Student: The target is a bacterial four helix bundle protein: MLKDLHERVPKFSKQYKYLLGEKMLGCCAECIVLINQISTERENEKRIVYVSEISINISKLLTYVRVANELHQLGKENAYFFLSEKILDILNQTENWKKFLQKR

The starting antibody Fv, numbered sequentially along each chain, is: VH: QVQLQQSGAELVRPGTSVKMSCKAAGYTFTDDNMGWIKQRPGHGLEWIGDIDPENGGTNYNEKFKVKATLTADTSSVTAYMQLSSLTSEDSAIYYCTRIDANNLDYWGQGTLVTVSA VL: DIVMTQSPSSLAMSVGQKVTLSCKSSQSSPSSQLGFGPYAWYQQKPGQSPKMLVYFGIARDSGVPDRFIGSGSGTDFTLTISSVQAEDLADYFCQQFLKGRYTFGAGTKLELK

Modelled complex:
């Protein structure tokens, strides 16, 4: 995901690099910060909060990818499906993680 | 509190079948799939397949699709694995394991199967 | 096919030393580039069933000591034991769930000198 965006965002038009591209990269960066916080956290209630924040950031990213597609910033039409398939898989993983933590 | 109790060791002849059991306790049996894992010395761990106890739906490793048959009985809270056409390659310890959100979080004690001429 | 390549195959260590176990997957999941994903580490002591140590790549299971540290990104996953204890004598396995399949590494035997 992060590598895919790193390769594509520089190809956005100048105005959309700031309005959209940086926000997309920021969502990934925030997820990495949250993952580091989970790695040291032992309380499942707090882990659920962090995983939920990851879900929020990944949901934002999906919305930004949709907007980037509508504004013709992704180039080829299959880029949207490629990115959104990966994002949906990450969302599924976060939902599985939350479900697992809630049962423990 | 989650417990998976497997049936005892089996000594069987080549060409026969064996059916082993895994009785679950301490959780809602139909909430999670039951997985089956093969372990031979020097060959590590191999996933055989898993079953959804609620509807009987199965997911098999292609290597074991003909060899293994997975079933579950919700009334006895027990999952089963049958191995057919046994050979010496089937001599192993077989584990049942609970699959919770794709994590193998609780394991049975294992059933040793020995295929001997 | 998905292959998990685990190294080393065996290792002898003294109490208090740091050990690092490595697994490399032939395929990565989308989440693994963010530092988490559908992979786990298991410990198997002699004569016992496997026990899950780390899940989603980085989270220690309940009751697992802080010295066990899971990490990884992309296709490369590690389990670090920061200060090996006598009770850590065991086999260790990595595992990935991808494309509906559970795949295990070949294992690492940890021995104490």
């Amino acid at each position: 995901m992060l590598k895919d965006l790193h390769e594509r965002v520089p190809k956005f038009s100048k105005q959309y690099k700031y309005l959209l591209g940086e926000k997309m990269l920021g969502c990934c960066a925030e997820c990495i910060v949250l993952i580091n916080q989970i790695s040291t956290e032992r309380e499942n209630e707090k882990r659920i909060v962090y995983v939920s924040e990851i879900s929020i950031n990944i949901s934002k990213l999906l919305t930004y990818v949709r907007v980037a597609n509508e504004l013709h910033q992704l180039g080829k039409e299959n880029a949207y499906f490629f990115l959104s398939e990966k994002i949906l898989d990450i969302l599924n993983q976060t939902e599985n993680w939350k479900k697992f933590l809630q049962k423990r | 509190q989650v417990q998976l109790q497997q049936s005892g060791a089996e000594l069987v002849r080549p060409g026969t079948s064996v059916k082993m059991s895994c009785k679950a306790a301490g959780y809602t049996f139909t909430d999670d799939n039951m997985g089956w894992i093969k372990q031979r010395p020097g060959h590590g761990l191999e996933w055989i397949g898993d079953i959804d106890p609620e509807n009987g739906g199965t997911n098999y490793n292609e290597k074991f699709k003909v060899k293994a048959t997975l079933t579950a009985d919700t009334s006895s809270v027990t999952a089963y694995m049958q191995l057919s056409s046994l050979t010496s390659e089937d001599s192993a310890i077989y584990y049942c394991t609970r699959i919770d959100a794709n994590n193998l979080d609780y394991w049975g004690q294992g059933t040793l199967v020995t295929v001997s001429a | 096919d998905i292959v998990m390549t685990q190294s080393p195959s065996s290792l002898a260590m003294s109490v208090g030393q740091k050990v690092t176990l490595s697994c490399k997957s032939s395929q990565s999941s989308p989440s693994s580039q963010l530092g988490f994903g559908p992979y786990a580490w298991y410990q198997q002591k002699p004569g016992q069933s496997p026990k899950m140590l780390v899940y989603f790549g980085i989270a220690r299971d309940s009751g697992v000591p802080d010295r066990f540290i899971g990490s990884g990104s992309g296709t490369d996953f590690t389990l670090t034991i920061s200060s090996v204890q006598a009770e850590d004598l065991a086999d260790y396995f990595c595992q990935q769930f991808l494309k509906g399949r559970y795949t295990f590494g070949a294992g690492t035997k940890l021995e104490l000198k």

All structures and binding outcomes here are computational predictions, not measurements.

What does heavy N103->S / light L34->M / light P38->D / light F56->L do?

Tutor: It is predicted to weaken binding greatly, so the starting design remains the incumbent. Originally, heavy N103 rests on target F100, light L34 on target C28 and I90, light P38 on target Q93, and light F56 on target N96 and W97. The variant cannot be placed reliably, and no single substitution can be blamed.

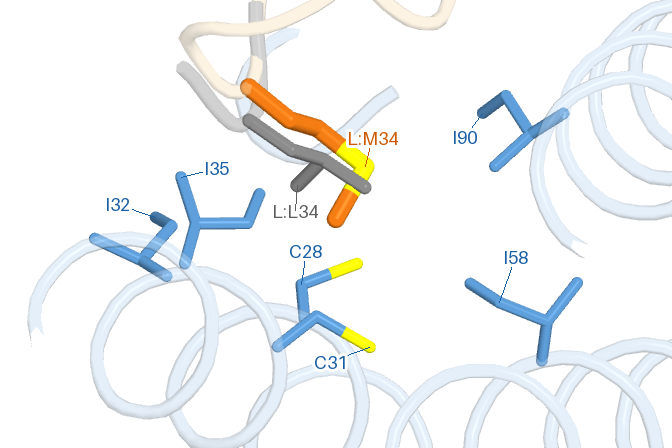
Light L34->M is shown with target C28, C31 and I90, with the old side chain gray, the new one orange and target residues blue. Throughout, dashed lines are the polar contacts of just the one model drawn; some don't hold up in repeat predictions, and the text doesn't count them.

Student: What about heavy Y106->Q?

Tutor: Predicted affinity is essentially unchanged, and the incumbent stays. This CDR-H3 tyrosine only grazes target R104, and glutamine finds no lasting partner, so there seems little to lose.

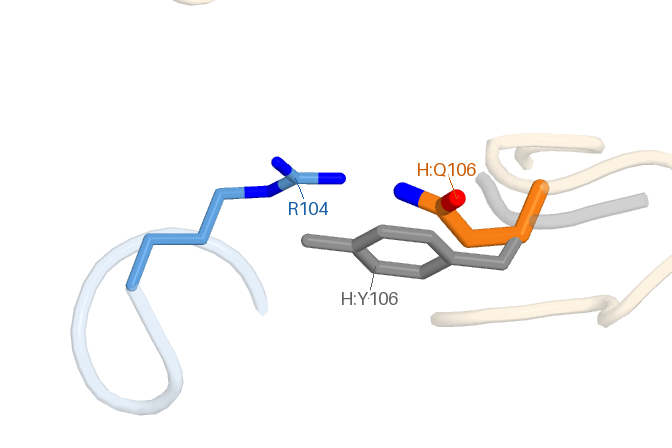
Heavy Y106->Q is shown with target R104.

Student: And light Q33->E?

Tutor: Computed binding goes up, making this the incumbent. In CDR-L1, glutamine hydrogen-bonds to the backbone of target M1. Glutamate bonds to the backbones of target M1 and L2 and also lies against L2. A carboxylate probably suits the exposed backbone NH groups where a helix begins.

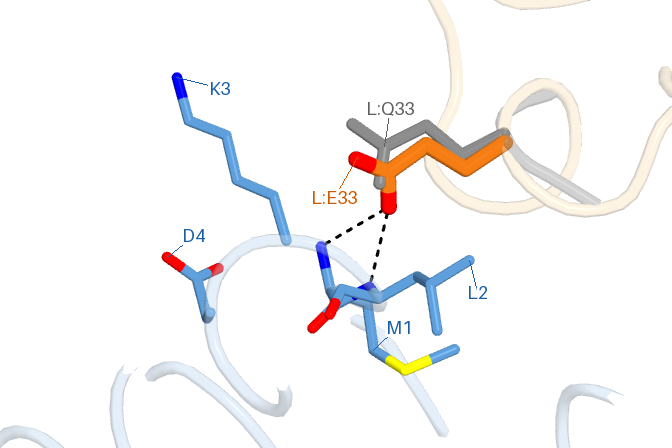
Light Q33->E appears with target M1, L2, K3 and D4.

Student: How does heavy D100->Y fare?

Tutor: It is predicted to be harmless but no real help, and is not kept. The CDR-H3 aspartate touches target F100 and forms a salt bridge with target K103. Tyrosine instead lies along target K99, F100 and K103 and hydrogen-bonds to the K99 backbone. Broader packing may roughly repay the lost charge pair.

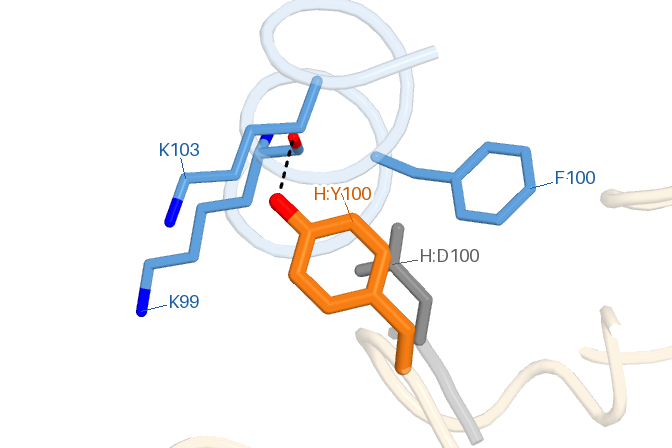
Heavy D100->Y is drawn with target K99, F100 and K103.

Student: What happens with heavy E54->K / heavy N102->D / heavy N103->L / light A59->D?

Tutor: This variant is predicted to stabilize the complex and becomes the incumbent. Light A59 in CDR-L2 hardly reaches target R47 and W97, whereas aspartate forms a salt bridge with the arginine and a hydrogen bond with the tryptophan. Heavy D102 turns a glancing contact with target N96 into a hydrogen bond. Heavy L103 rests on target F100 as asparagine does, and heavy position 54 stays off the interface. The new polar pairings plausibly outweigh losses such as the bond from light Y55 to target R47, though no substitution is isolated.

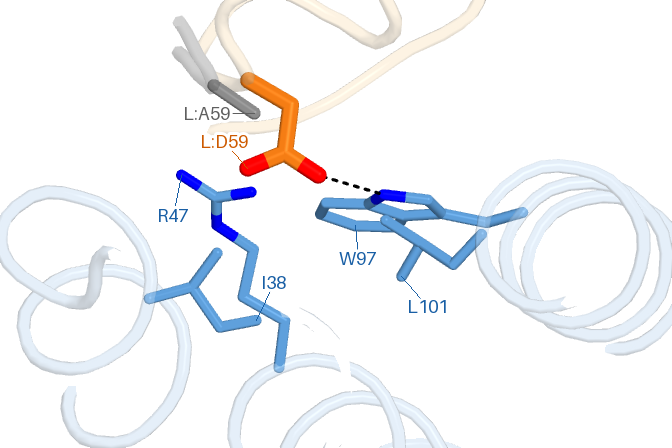
Light A59->D is shown with target I38, R47, W97 and L101.

Student: And heavy D32->N / heavy D105->G / light L34->F / light D61->E?

Tutor: Predicted affinity is much lower, so the incumbent holds. Salt bridges disappear between heavy D32 and target K103, and from heavy D105 and light D61 to target R104. Even glutamate, with the same charge, fails to keep the bridge. Light F34 touches more of the target than leucine does, including C31 and I90, but either that cannot compensate or the ring itself fits poorly.

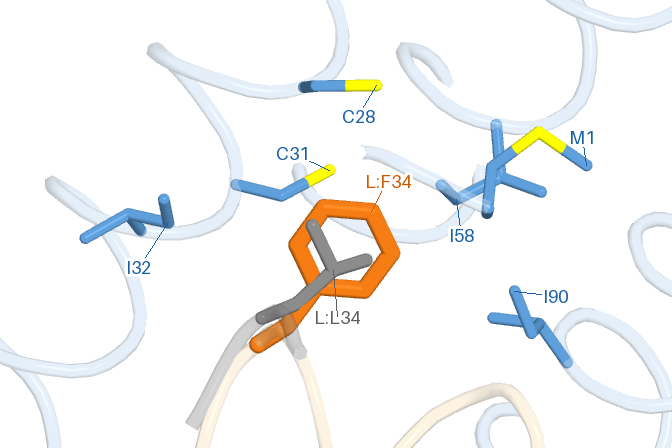
Light L34->F appears with target C28, C31, I32 and I90.

Student: What of heavy D100->S / heavy L103->N / light E33->S?

Tutor: Computed binding goes down, and the variant is dropped. Heavy S100 offers target K103 a hydrogen bond in place of a salt bridge. Light S33 still bonds to the backbones of target M1 and L2, but loses glutamate's packing and its reach to target K3. Heavy N103 still meets target F100. Removing the carboxylates is a plausible cause.

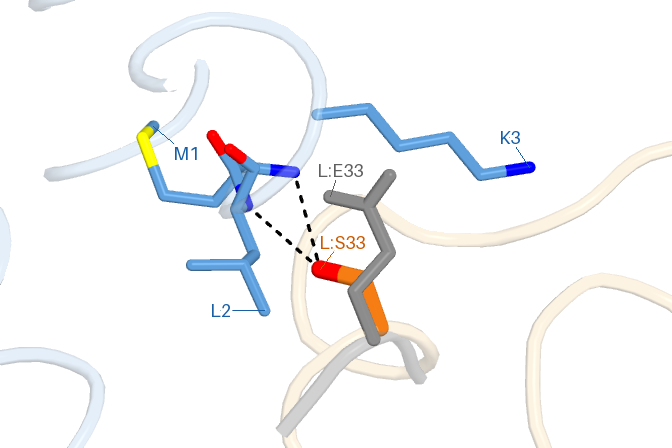
Light E33->S is drawn with target M1, L2 and K3.

Student: How about heavy D100->M / heavy A101->G / light Y55->L?

Tutor: Computed binding stays about level, leaving the incumbent in place. Methionine keeps the packing against target F100 and K103 without the salt bridge, while heavy D31 pairs with that lysine, perhaps compensating. Glycine gives up most of alanine's contact with target N96 and F100, and light L55 still touches target F100.

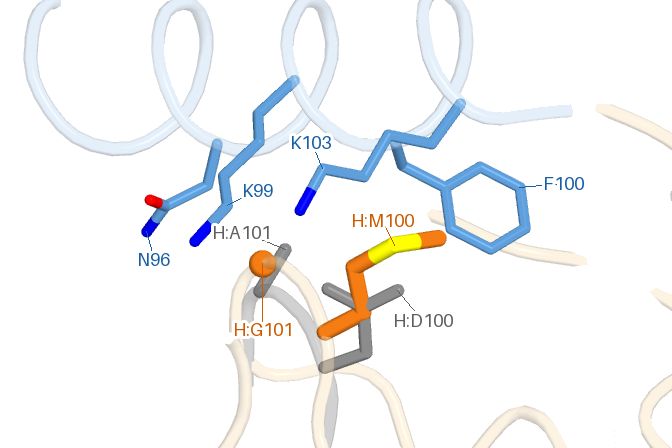
Heavy D100->M / heavy A101->G is shown with target N96, K99, F100 and K103.

Student: What does light S29->T / light S31->N / light F56->R do?

Tutor: It is predicted to destabilize the complex severely and is discarded. Light position 29 is peripheral, and light N31 preserves serine's contacts with target I90 and Q93. The clearest change is in CDR-L2, where light F56 spans target Q93, N96 and W97 but arginine retains only W97. Losing the ring is the likeliest explanation.

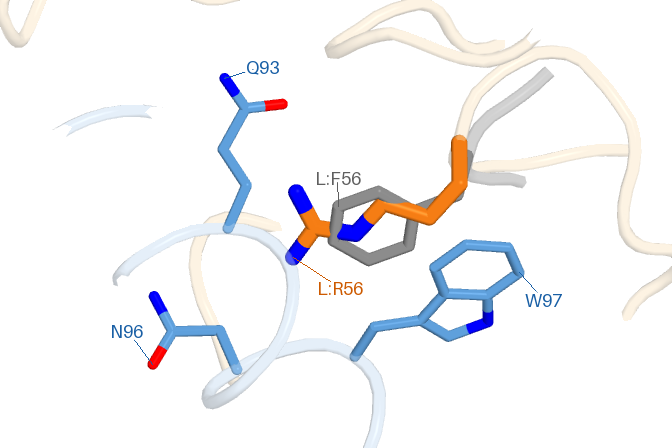
Light F56->R appears with target Q93, N96 and W97.

Student: What does heavy D100->Y do in the present incumbent?

Tutor: Here it is predicted to weaken binding, so it is not adopted. Tyrosine again trades the salt bridge to target K103 for wider packing and a bond to the target K99 backbone. Heavy D32 also loses its bridge to that lysine, while heavy D105 gains one. These contacts do not clearly explain why the trade now costs more.

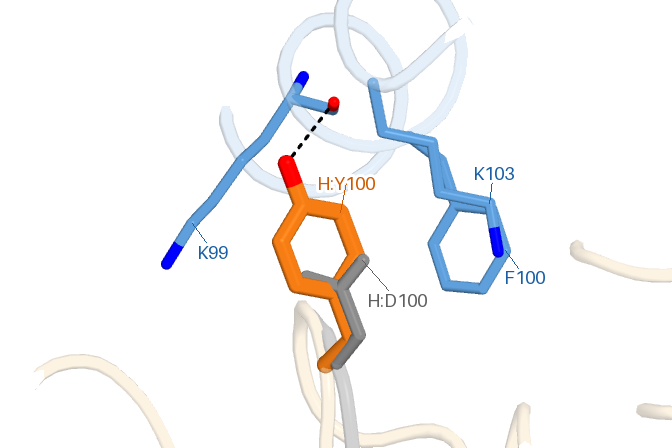
Heavy D100->Y is shown with target K99, F100 and K103.

Student: And heavy G57->N / heavy D100->Y / light P30->D?

Tutor: Predicted affinity is higher, and all three substitutions enter the incumbent. Light D30 keeps proline's packing against target K86 and I90, adding a salt bridge to K86 and a hydrogen bond to the target M1 backbone, despite the like charge of target D4 nearby. Heavy Y100 covers target K99, F100 and K103, and heavy position 57 makes no stable contact. Since the tyrosine alone is unfavorable in this background, light D30 is the likely contributor, though it is not tested alone.

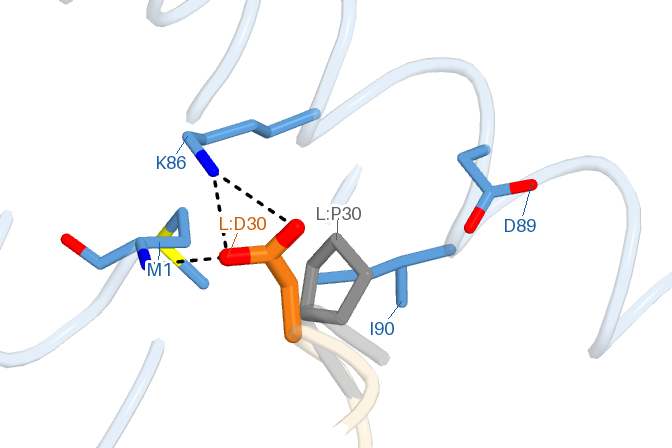
Light P30->D is drawn with target M1, K86, D89 and I90.

Student: What comes of heavy Y100->R / light Y55->R / light R60->G?

Tutor: Computed binding falls steeply, and the incumbent stands. Heavy Y100 lies against target K99, F100 and K103, and light Y55 against target W97 and F100, while light R60 has no steady partner. No dependable arrangement emerges for the variant. Arginines may sacrifice aromatic packing and be repelled by this positively charged stretch of the target.

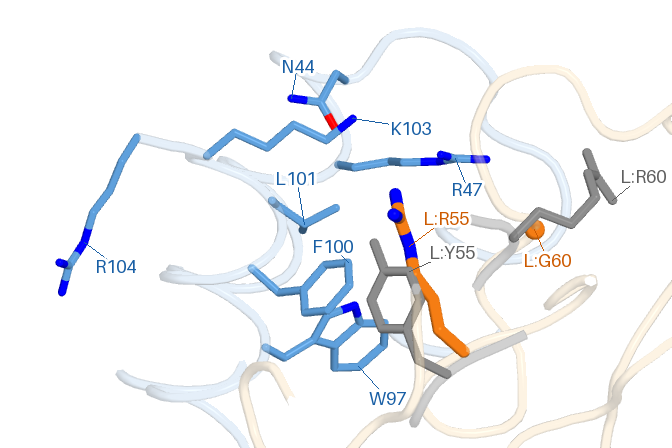
Light Y55->R / light R60->G appears with target R47, W97, F100 and R104.

Student: And light Y55->N alone?

Tutor: That is predicted to be harmful, so tyrosine stays. This framework residue spans target W97 and F100, whereas asparagine reaches only F100. Light S31 also loses its hydrogen bond to target Q93. A small polar side chain probably covers the aromatic patch less well.

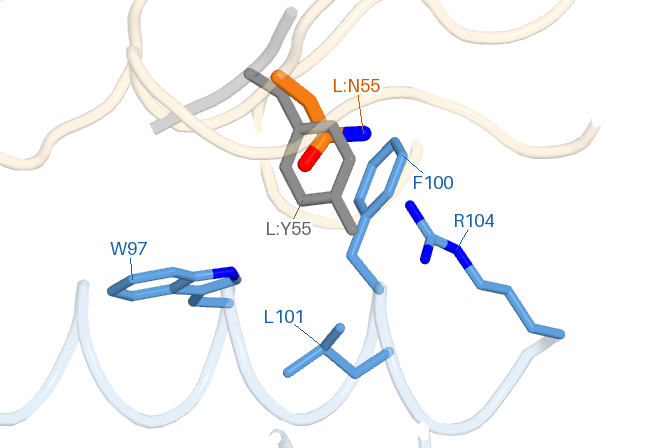
Light Y55->N is shown with target W97, F100, L101 and R104.

Student: How does light D30->S / light P38->Q / light D59->N compare?

Tutor: Its predicted affinity is far lower, and nothing carries forward. Light S30 loses the salt bridge to target K86 and the backbone bond to target M1. Light N59 keeps the hydrogen bond to target W97 but cannot form the salt bridge to target R47. Light Q38 adds a hydrogen bond to target Q93, which apparently cannot make up for the missing charge pairs.

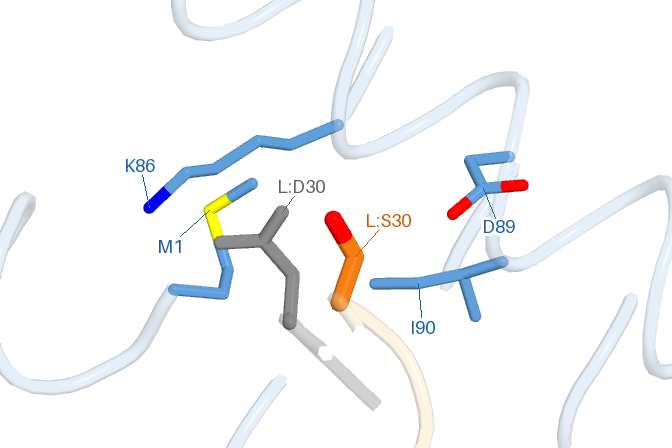
Light D30->S is drawn with target M1, K86, D89 and I90.

Student: What about light S31->Y / light F56->Y / light D59->N?

Tutor: The combination is predicted to weaken binding sharply and is set aside. Light Y31 gains hydrogen bonds to the backbones of target D89 and I90. However, light Y56 loses contact with target Q93, light N59 reduces the target R47 salt bridge to a hydrogen bond, and light D30 lets go of target M1. Light D59->N is shared with the previous variant, which casts suspicion on it without proving it responsible.

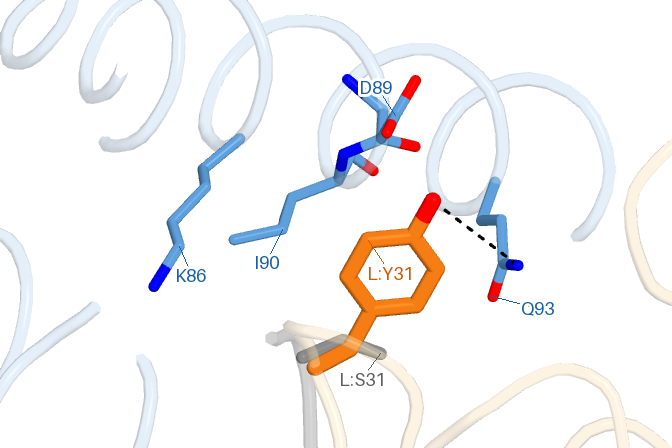
Light S31->Y appears with target K86, D89, I90 and Q93.

Student: What does light F56->I do?

Tutor: Computed binding goes down a long way, so the incumbent keeps phenylalanine. Isoleucine touches target W97 but loses Q93 and N96, and light D59 no longer packs against that tryptophan. Hydrophobicity alone seems insufficient: a flat ring probably lies along this helix in a way a branched side chain cannot.

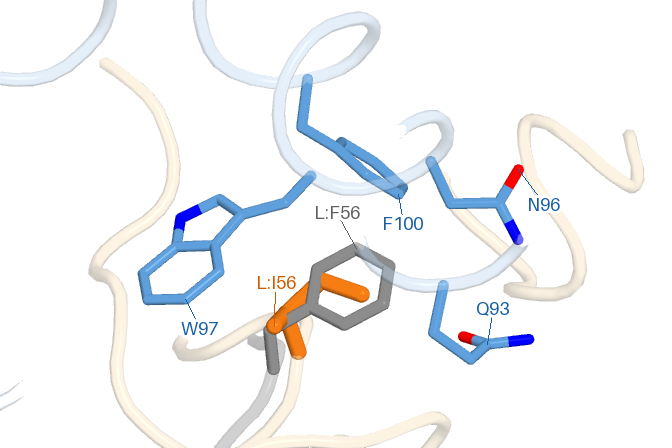
Light F56->I is shown with target Q93, N96, W97 and F100.

Student: And light S31->A / light L34->K / light I58->G?

Tutor: It is predicted to be very harmful, and the incumbent is unchanged. Light S31 normally hydrogen-bonds to target Q93, light L34 sits against target C28, C31 and I90, and light I58 against target I35, I38 and W97. The variant's placement is uncertain, but removing a hydroxyl, putting charge in a nonpolar patch and deleting a packing side chain could each contribute.

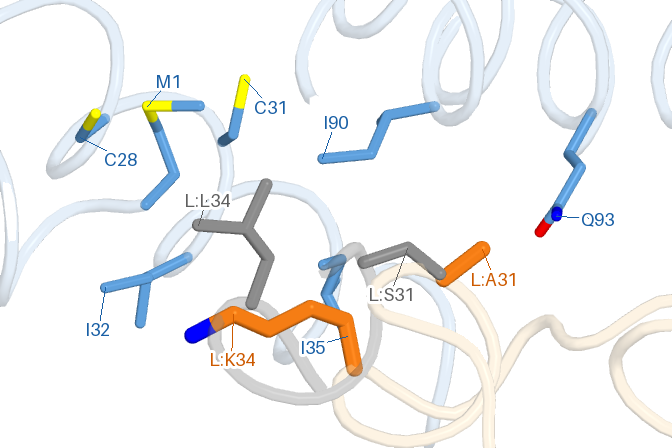
Light L34->K / light S31->A is drawn with target C28, C31, I90 and Q93.

Student: What happens with heavy D32->M / heavy Y100->G / light F36->Y / light G37->H?

Tutor: This is predicted to destabilize the complex greatly and is not kept. In the incumbent, light F36 nestles against target I35, T94 and W97, light G37 skims target Q93, heavy Y100 covers target K99, F100 and K103, and heavy D32 has no lasting contact. With no trustworthy model of the variant, a buried hydroxyl, crowding by histidine and lost tyrosine packing are only possibilities.

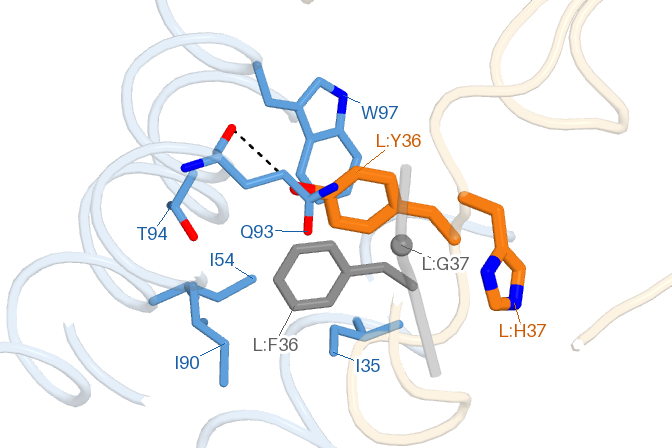
Light F36->Y / light G37->H appears with target I35, Q93, T94 and W97.

Student: Which design is best overall?

Tutor: The incumbent carrying heavy E54->K / heavy G57->N / heavy D100->Y / heavy N102->D / heavy N103->L / light P30->D / light Q33->E / light A59->D. Its predicted affinity is far higher than the starting design's, and its interface is modelled with confidence.

Its sequence is: VH: QVQLQQSGAELVRPGTSVKMSCKAAGYTFTDDNMGWIKQRPGHGLEWIGDIDPKNGNTNYNEKFKVKATLTADTSSVTAYMQLSSLTSEDSAIYYCTRIYADLLDYWGQGTLVTVSA VL: DIVMTQSPSSLAMSVGQKVTLSCKSSQSSDSSELGFGPYAWYQQKPGQSPKMLVYFGIDRDSGVPDRFIGSGSGTDFTLTISSVQAEDLADYFCQQFLKGRYTFGAGTKLELK

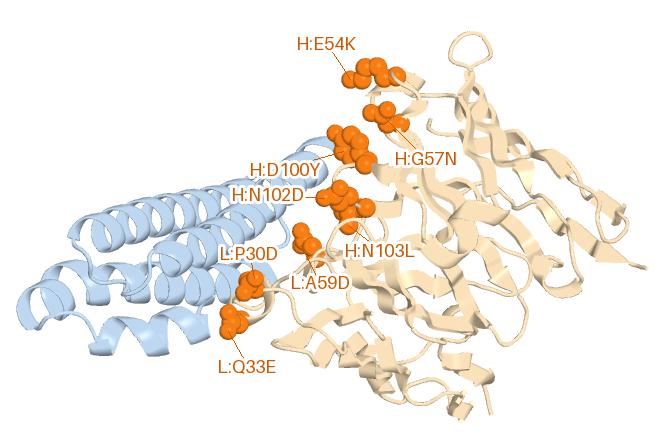
The whole final complex shows the target in pale blue and the binder in pale orange, with side chains that differ from the start as orange spheres.

Student: What does this target want from a binder?

Tutor: The predictions favor a nonpolar center bordered by well-placed acids. Single substitutions support phenylalanine at light 56, across target Q93, N96 and W97, and a large side chain such as tyrosine at light 55, over target W97 and F100. Light L34, F36 and I58 supply further hydrophobic packing, though their evidence comes from combined substitutions.

Around that center, the predictions favor glutamate at light 33 for the target's N-terminal backbone. Less directly, they favor aspartates at light 30, light 59, light 61, heavy 102 and heavy 105, facing target K86, R47, R104, N96 and K103 respectively. Heavy 100 can use either charge or packing, depending on its surroundings.

They argue against shrinking the central side chains, putting positive charges among them, or neutralizing several acids together, even when a variant gains contacts elsewhere.